# Designing a minibinder for a bacterial TetR/AcrR family transcriptional regulator

Target sequence: MRNTRPPRKEREYRQRRSEILKTALALFSEKGFHGTSMQEIAEKSEFAVGTLYNFFANKDEIYKTLITDTADQFHFSLMKVLQTRTGELSRLKACVEAKTRVFLENMDSVRIYFAETQGATIHIKTGLDQEIRTRYEEYLQKLAGVFQSGMKKKLFREQDPYLLALTLDSISTAFLVAHMESPDRHPFDAETIMDIFLNGASKTGGAGNEKMDMAFRMDTDQTPSPSGALRGRRRGESGR

Starting binder: DDNNDFFFFFFFFNMDNIVEALNKGNGNKYSSDSLSSLIEYLESIKKRVRQRFDGRVSRIVIFFLDSMIDFFKSMK

Co-folded model of the target and the binder:
């Protein structure tokens, strides 16, 4: 929308700032946070170092901006899909899909964030650890609300909705981390995660989880995609 | 070598998030039966992961699941 286009100097400032961030991300990814200097960032982005300091006070501020921008992308994308009016199971699947997409689009930022987690002086020094945890708590509470809503509709067995949300989130994170370390080893998508999560409640030769298994497998595919036919599930969708 | 330790960083981060969420959101009000049900559910997920994946993917996901199970067992 061009009706509120910012002035030329503001657009040039934002473009220059974005170029610095892109350059810094590439350097942090190649050499690590500690192995990169402000002078190196300035040289690679073709700025005098004094000019770089007009945009960022130090390397810590650049790092915090990169990670915060990524955290905001996760938060916006996940909260958006969780707020839709679709069914609870559709929202859970869309949430894992959005998480997967944002994760894959921002792997460099995710990688440098977790590389700094051990010995995490910069995360505490900048307040980044608390900012990330606040976003995570908001997301987790929203995701738990979807599970709680589904329980009221008898789609899920009675269980603590926060524990279910945490379980889904942890499993999806574990699979994405495994993919990041070995990207050409296995196909990976949100449907696989959801199948493991929902069908992992299935009992083979035991008792105790049959109700959860049945609830998790009810008609999750009854709203077909524009390009898709009904997808087969064991529950009553024979051959699909 | 730093890449080989990468999933340990995820482990420590994930456990910190679990503890924080439980302390902030729900407190320590779970019954032994509820925790046993959750642990049994997580064990069934582990079985499914072993059936569908091998090697490093299976090890990483199983490690996360075992950590969660051990934590919930400690709450009983």
């Amino acid at each position: 929308m061009r009706n509120t286009r910012p002035p030329r100097k503001e657009r040039e400032y934002r473009q220059r700032r974005s170029e610095i961030l892109k350059t810094a991300l590439a350097l942090f990814s190649e050499k690590g946070f500690h192995g990169t200097s402000m002078q190196e960032i300035a040289e690679k982005s073709e700025f005098a170092v004094g000019t770089l300091y007009n945009f960022f006070a130090n390397k810590d501020e650049i790092y915090k901006t990169l990670i915060t921008d990524t955290a905001d992308q996760f938060h916006f994308s996940l909260m958006k899909v969780l707020q839709t009016r679709t069914g609870e199971l559709s929202r859970l699947k869309a949430c894992v899909e959005a998480k997967t997409r944002v994760f894959l689009e921002n792997m460099d930022s995710v990688r440098i964030y977790f590389a700094e987690t051990q010995g995490a002086t910069i995360h505490i020094k900048t307040g980044l650890d608390q900012e990330i945890r606040t976003r995570y708590e908001e997301y987790l509470q929203k995701l738990a609300g979807v599970f709680q809503s589904g329980m009221k509709k008898k789609l899920f067995r009675e269980q603590d909705p926060y524990l279910l949300a945490l379980t889904l989130d942890s499993i999806s994170t574990a699979f994405l981390v495994a993919h990041m370390e070995s990207p050409d080893r296995h196909p990976f998508d949100a449907e696989t995660i959801m199948d493991i999560f929902l069908n992992g409640a299935s009992k083979t030769g035991g008792a105790g989880n049959e109700k959860m298994d049945m609830a998790f497998r009810m008609d999750t595919d009854q709203t077909p995609s524009p390009s898709g036919a009904l997808r087969g599930r064991r529950r009553g969708e024979s051959g699909r | 070598d730093d890449n080989n330790d990468f999933f340990f960083f995820f482990f420590f981060f994930n456990m910190d998030n679990i503890v924080e969420a439980l302390n902030k959101g729900n407190g320590n009000k779970y019954s032994s039966d509820s925790l046993s049900s959750l642990i049994e559910y997580l064990e069934s997920i582990k079985k499914r992961v072993r059936q569908r994946f091998d090697g490093r993917v299976s090890r990483i996901v199983i490690f996360f699941l075992d950590s969660m199970i051990d934590f919930f067992k400690s709450m009983k």

Every structure and outcome here is a computational prediction, untested by experiment.

## Candidate 1: D2E, F12E and F63R

Does the binder with D2E, F12E and F63R bind more tightly or more loosely than the starting design?

Result: Neither; it is predicted to bind about as well. Binder Asp2 lies in the opening loop, Phe12 in helix 1 and Phe63 in helix 3. None makes steady contact with the target before or after mutation, which probably explains why even trading aromatic rings for charges matters so little. The starting design remains the best so far.

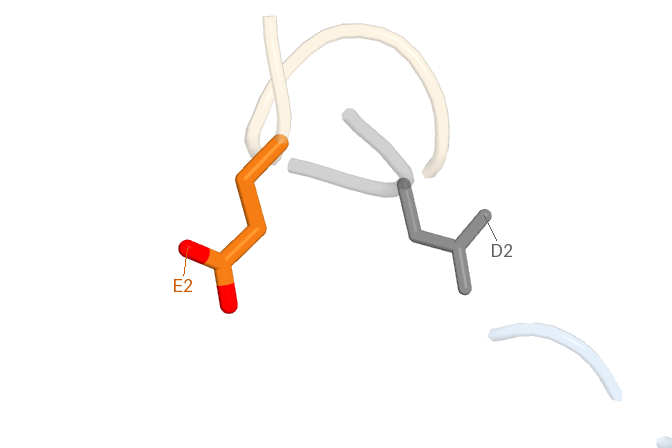
The D2E site, with no target residue near enough to draw; close-ups show old side chains in gray, new ones in orange and target residues in blue. Here and below, any dashes link polar atoms that lie close in one sampled model; the text counts only contacts that most of the models share.

## Candidate 2: F10V, G25E and V61F

Is the combination of F10V, G25E and V61F deleterious to binding?

Result: Yes, it is predicted to be deleterious. In helix 1, binder Val10 keeps the phenylalanine's contacts with target Phe114 and Val177 but loses Thr173. In helix 3, Phe61 puts a larger group against the same target residues that valine meets, Ala174 and Phe175.

Loop residue Gly25 has no steady partner, whereas Glu25 hydrogen-bonds to target Gln141 and rests against Tyr162, but also approaches the negatively charged Glu137. Repulsion there or crowding at position 61 could be responsible, though the effects cannot be separated. All three mutations are dropped.

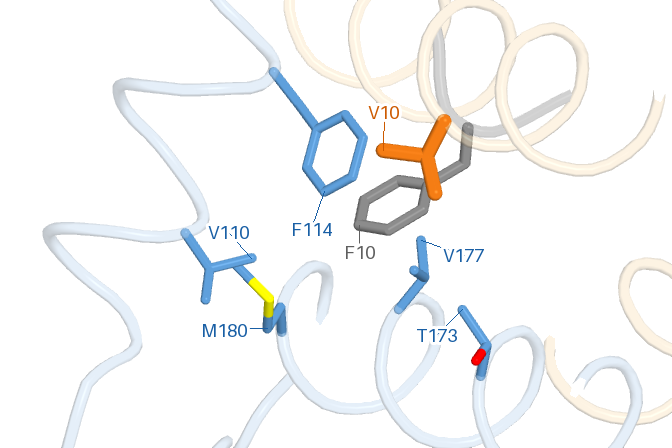
F10V beside target Phe114, Thr173 and Val177.

## Candidate 3: N3L, F9G and Y41I

How would you characterise the binding outcome of N3L, F9G and Y41I?

Result: Improved binding is predicted. In the binder's opening loop, Leu3 settles against target Glu181, which asparagine only grazes. In helix 1, Gly9 gives up the ring's contact with target Gln118 and just brushes Phe114 and Thr117. In helix 2, Ile41 lies against target Arg157 and Ala201, replacing a tyrosine that contacts Phe197, Gly200 and Ala201 and hydrogen-bonds to the Phe197 backbone.

The binder shifts, and its Phe13 gains target Ile132. Removing two bulky rings may allow a better fit, but no single mutation can take the credit. All three carry forward in the new best design so far.

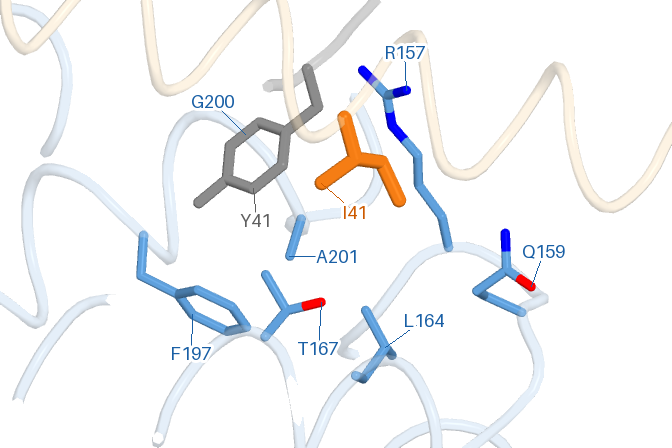
Y41I among target Arg157, Phe197, Gly200 and Ala201.

## Candidate 4: N17L

Is it true or false that N17L would boost affinity?

Result: False; predicted affinity stays level. Asparagine and leucine at this helix 1 position both lie against target Tyr136. Leucine might seem the better partner for an aromatic ring, but it finds no additional contact, and binder Phe72 loses target Leu163. Asn17 stays.

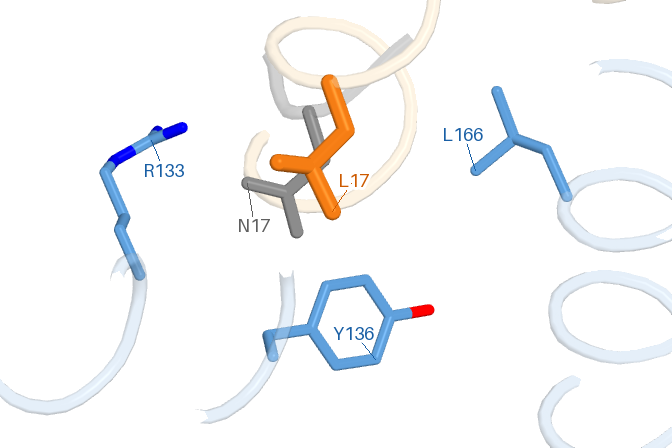
N17L near target Arg133, Tyr136 and Leu166.

## Candidate 5: D5N, R48M and R50M

What is the predicted binding consequence of D5N, R48M and R50M?

Result: None. In helix 1, Asn5 sits more firmly on target Ala115 than aspartate does. In helix 2, Met48 keeps arginine's contact with target Asn199 and adds the nonpolar Ile196, while position 50 has no steady partner either way. Binder Ser34, however, loses a hydrogen bond to target Gln159. The small gains and the loss may cancel, and the mutations are not kept.

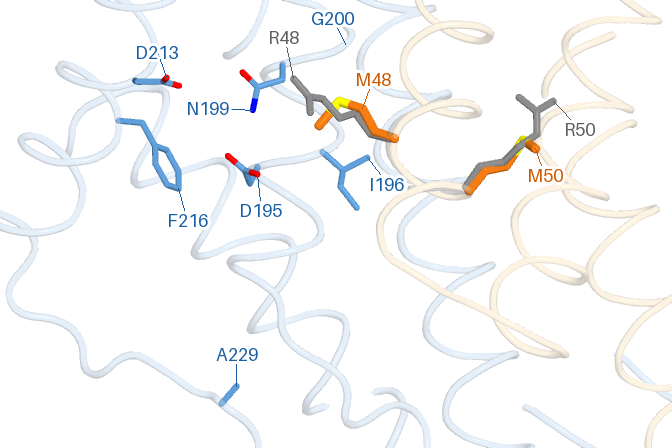
R48M and R50M, with target residues including Asp195, Ile196 and Asn199.

## Candidate 6: S34E, R52E and V61R

Does the candidate with S34E, R52E and V61R bind more tightly or more loosely than the best design so far?

Result: Far more loosely, according to the prediction. In helix 2, Glu34 loses serine's hydrogen bonds to target Gln159, and position 52 trades a glancing contact with target Thr192 for one with Ile196. In helix 3, Arg61 keeps target Phe175 and hydrogen-bonds to His186, but loses Ala174. Neighbouring binder Val57 gains a backbone hydrogen bond to His186 while parting from Phe175 and Ala178.

A long, charged side chain plausibly disrupts this nonpolar patch, although the lost bonds at position 34 may matter too. The candidate is discarded.

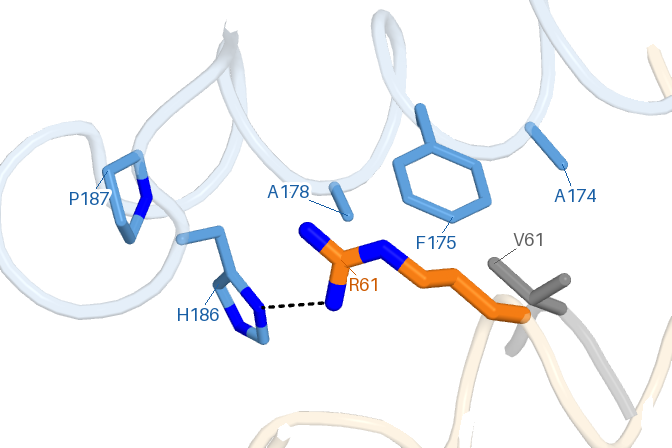
V61R beside target Ala174, Phe175, Ala178 and His186.

## Candidate 7: N26A

Is N26A deleterious to binding?

Result: No, it is predicted to be neutral. This binder loop position has no steady target contact as asparagine or alanine, so there is apparently little to lose. Binder Phe72 slips away from target Leu163, again without evident cost. Asn26 is retained.

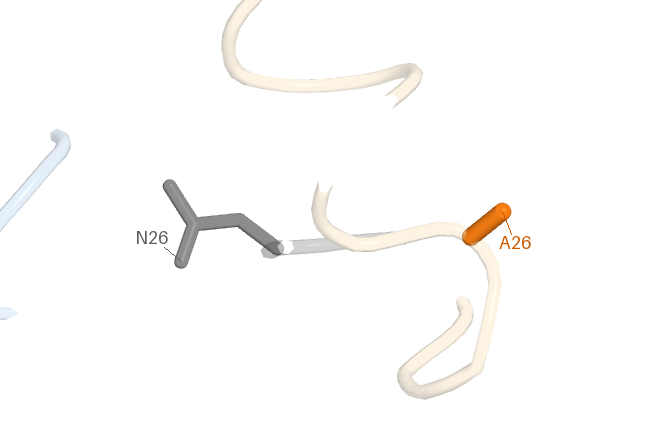
N26A, with the old binder laid onto the new pose and no target residue near enough to draw.

## Candidate 8: F6W, N17M and R52L

How would you characterise the binding outcome of F6W, N17M and R52L?

Result: Predicted binding is essentially unchanged. In helix 1, Trp6 keeps phenylalanine's contacts with target Arg111, Phe114, Val177 and Met180, adds Ala115 and hydrogen-bonds to Glu181. Met17 reaches beyond target Tyr136 to Arg133 and Leu166. In helix 2, Leu52 nestles against target Ile196, where arginine merely skims Thr192.

Other contacts form too, but binder Ile45 loses target Ile171 and Phe197, and Ser34 loses a hydrogen bond to Gln159. Larger hydrophobic surfaces in one place may come at the expense of fit elsewhere. None of these mutations carries forward.

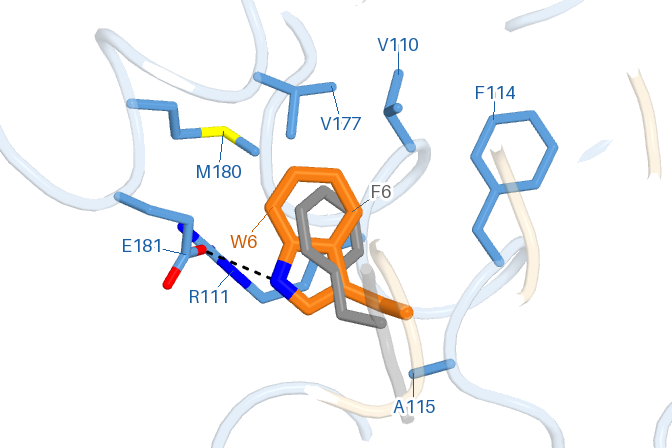
F6W among target Arg111, Phe114, Ala115, Val177, Met180 and Glu181.

## Candidate 9: R48N

Is it true or false that R48N would boost affinity?

Result: False; computed affinity holds steady. The shorter, uncharged side chain in helix 2 meets target Ile196 in place of Asn199. Binder Phe53 and Val57 gain target Phe188 and Ile60 gains Glu181, while Val57 loses Phe175. Arginine's charge seems dispensable here, but with no net benefit the best design so far stands.

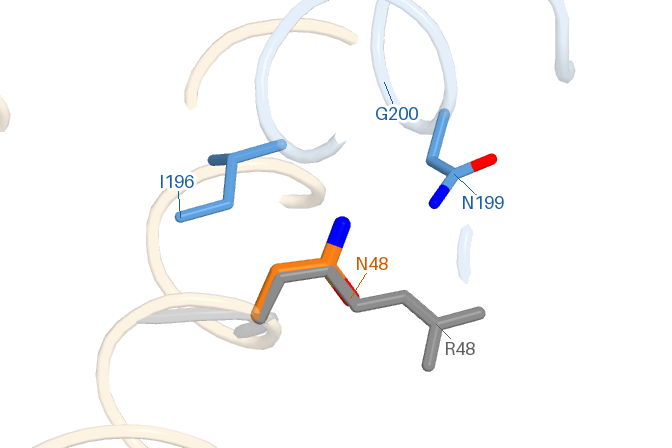
R48N near target Ile196, Asn199 and Gly200, with the old binder laid onto the new pose.

## Candidate 10: V61A

What is the predicted binding consequence of V61A?

Result: Decline. Valine in helix 3 touches both target Ala174 and Phe175; alanine reaches only Phe175, and the binder shifts. This lone mutation suggests that valine's branched side chain fills space alanine cannot. The candidates with phenylalanine or arginine here also fare worse, consistent with a need for a medium-sized nonpolar residue, though both contain other mutations. Val61 stays.

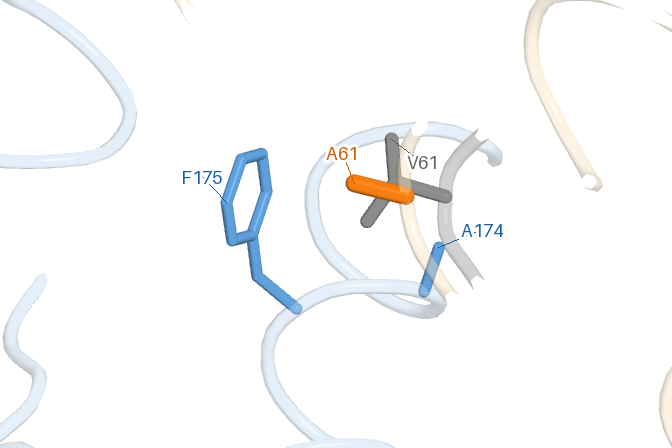
V61A facing target Ala174 and Phe175.

## Candidate 11: N26T, L42E and R48D

Does the candidate with N26T, L42E and R48D bind more tightly or more loosely than the best design so far?

Result: Far more loosely in the prediction, which cannot place the binder reliably, so its new contacts are unknown. Beforehand, loop residue Asn26 has no steady partner, while in helix 2 Leu42 lightly touches target Thr167 and Arg48 rests against Asn199.

Glu42 might put a charge where the helix needs a nonpolar residue, or Asp48 might be repelled by target Asp195. Both explanations are conjecture, and all three mutations are dropped.

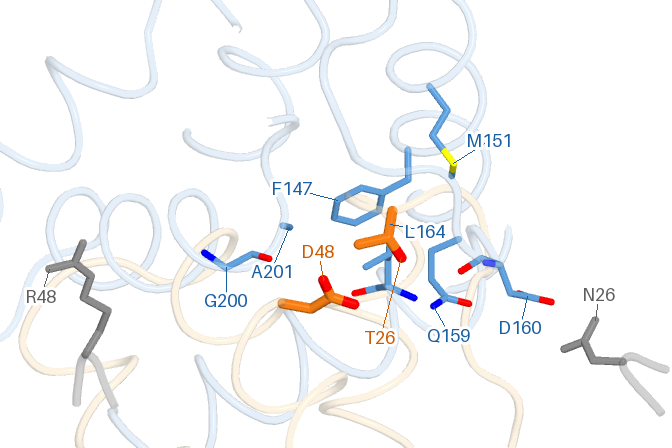
R48D and N26T, with the variant laid onto the earlier design's pose and target residues including Gln159, Asp160, Gly200 and Ala201.

## Candidate 12: F7A

Is F7A deleterious to binding?

Result: No, the computed effect is neutral. In the best design so far, this helix 1 phenylalanine only grazes target Val177, and alanine does the same, so the ring seems to contribute little. Binder Arg48 gains a hydrogen bond to target Asn199 without changing the outcome. Phe7 remains.

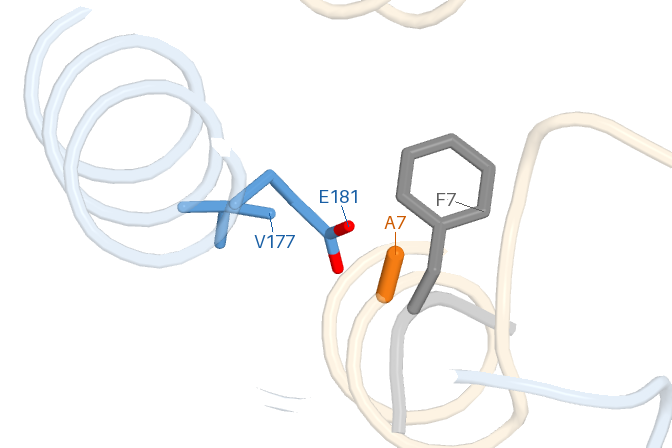
F7A near target Val177 and Glu181.

## Candidate 13: D54Y

How would you characterise the binding outcome of D54Y?

Result: Unchanged binding is expected. Position 54, in the loop between binder helices 2 and 3, makes no steady target contact with either side chain. An aromatic ring presumably offers little without a surface to lie against. Asp54 stays.

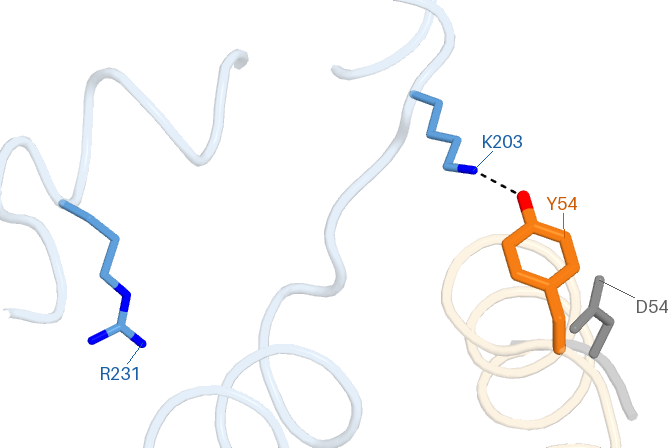
D54Y, with target Lys203 and Arg231.

## Candidate 14: R48G

Is it true or false that R48G would boost affinity?

Result: True, predicted affinity goes up. Glycine gives up arginine's contact with target Asn199 and only brushes Ile196, but the binder shifts and its Ile45, a turn away in helix 2, gains Ile196.

Methionine, tested with other mutations, and asparagine bring no improvement here, so simply removing the charge seems insufficient. Removing the whole side chain may let the helix seat better, despite glycine's usual cost to helix stability. R48G joins the best design so far.

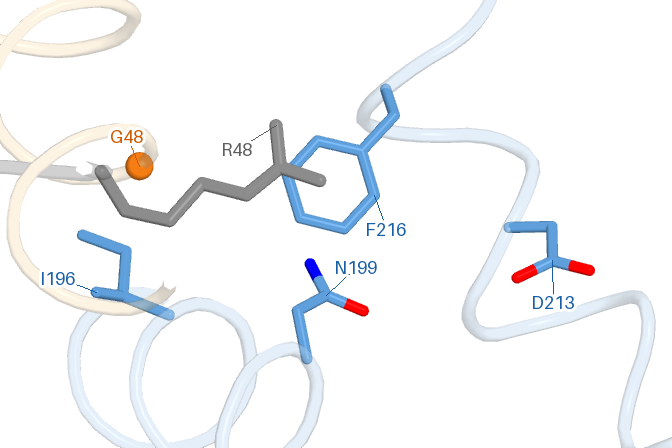
R48G beside target Ile196 and Asn199.

## Candidate 15: F10A

What is the predicted binding consequence of F10A?

Result: Improvement. Alanine in helix 1 keeps target Phe114 but surrenders Thr173 and Val177. The binder shifts again: its Phe7 now lies against Val177 and its Asn14 against Ser170, while Phe6 loses target Val110 and Asp16 loses a salt bridge to Arg133.

The ring may have been propping the helix away from a better position. Candidate 2 also shrinks this residue and fares worse, but it has two other mutations and a different background. F10A is carried forward.

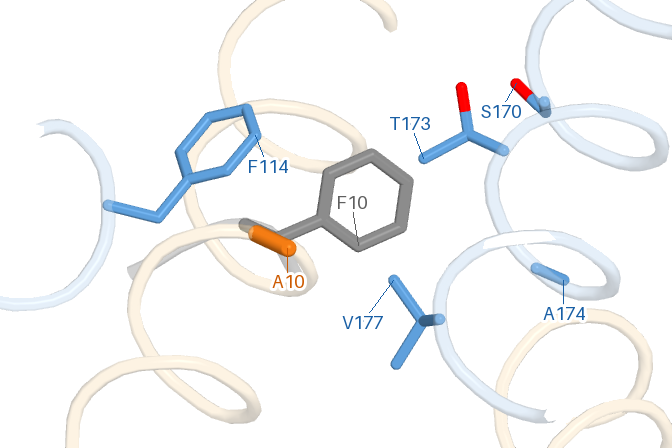
F10A among target Phe114, Ser170, Thr173, Ala174 and Val177.

## Candidate 16: G9S

Does the G9S candidate bind more tightly or more loosely than the best design so far?

Result: More loosely, by prediction. Glycine in helix 1 skims target Phe114, Thr117 and Gln118, whereas serine presses against Phe114. Binder Asp5 loses target Ala115, and Phe13 loses Ile132 and Tyr136. Even a small side chain seems to nudge the helix away from its partners on either side. Gly9 is kept.

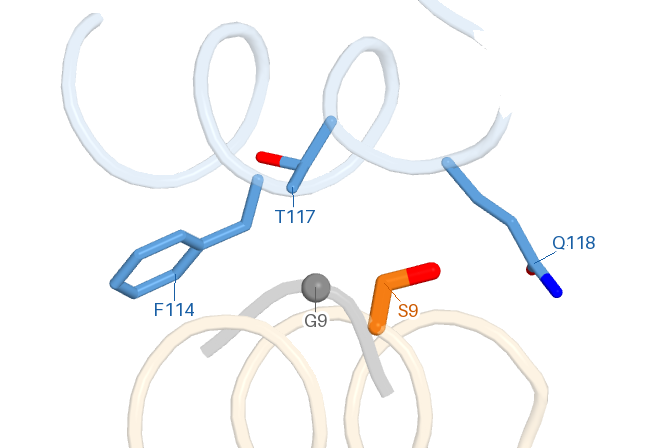
G9S next to target Phe114, Thr117 and Gln118.

## What this target wants from a binder

The best design overall is candidate 15, which carries N3L, F9G, Y41I, R48G and F10A. It is predicted to bind far better than the starting design, with a confidently modelled interface.

Final sequence: DDLNDFFFGAFFFNMDNIVEALNKGNGNKYSSDSLSSLIEILESIKKGVRQRFDGRVSRIVIFFLDSMIDFFKSMK

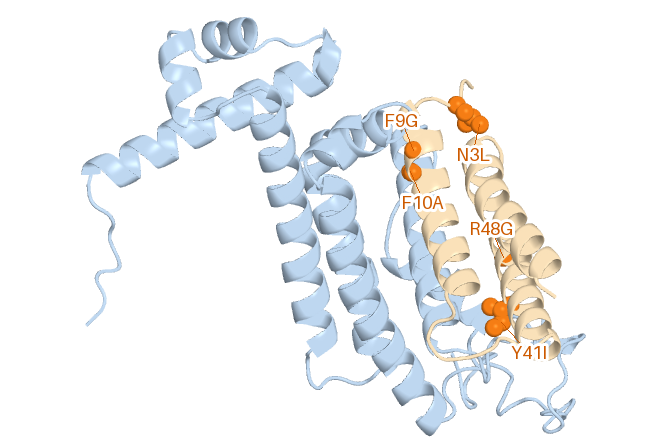
The whole final complex, with the target in pale blue, the binder in pale orange and side chains that differ from the start as orange spheres.

The predictions favor a largely nonpolar interface across all three binder helices. In helix 1, Phe6 covers target Arg111, Phe114, Val177 and Met180, and Phe13 meets Phe114, Ile132 and Tyr136. In helix 2 and the following loop, Ile41 contacts target Arg157, Gly200 and Ala201, while Ile45, Val49 and Phe53 together cover Ile171, Phe175, Ile196 and Phe197. In helix 3, Val57, Ile60, Val61 and Phe64 line target Ala174, Phe175 and Ala178.

Polar contacts complete the model: binder Asn14 hydrogen-bonds to target Ser170 and Ser34 to Gln159, while Glu40 and Arg56 form salt bridges with Arg157 and Glu181. Most of these supporting roles, polar and nonpolar, are read from the structure without a separate mutation to test them.

The clearest predicted preferences concern size: glycine at binder positions 9 and 48, alanine at 10, and valine over alanine at 61. The predictions argue against adding even serine at position 9 and, less certainly, against bulk or charge at 61 and acidic substitutions along the target-facing side of helix 2. Extra bulk at 6 and 17, or changes at positions without a steady partner, bring no predicted gain. What the predictions favor is small residues wherever they seem to let the helices settle, with hydrophobic neighbours making the contacts.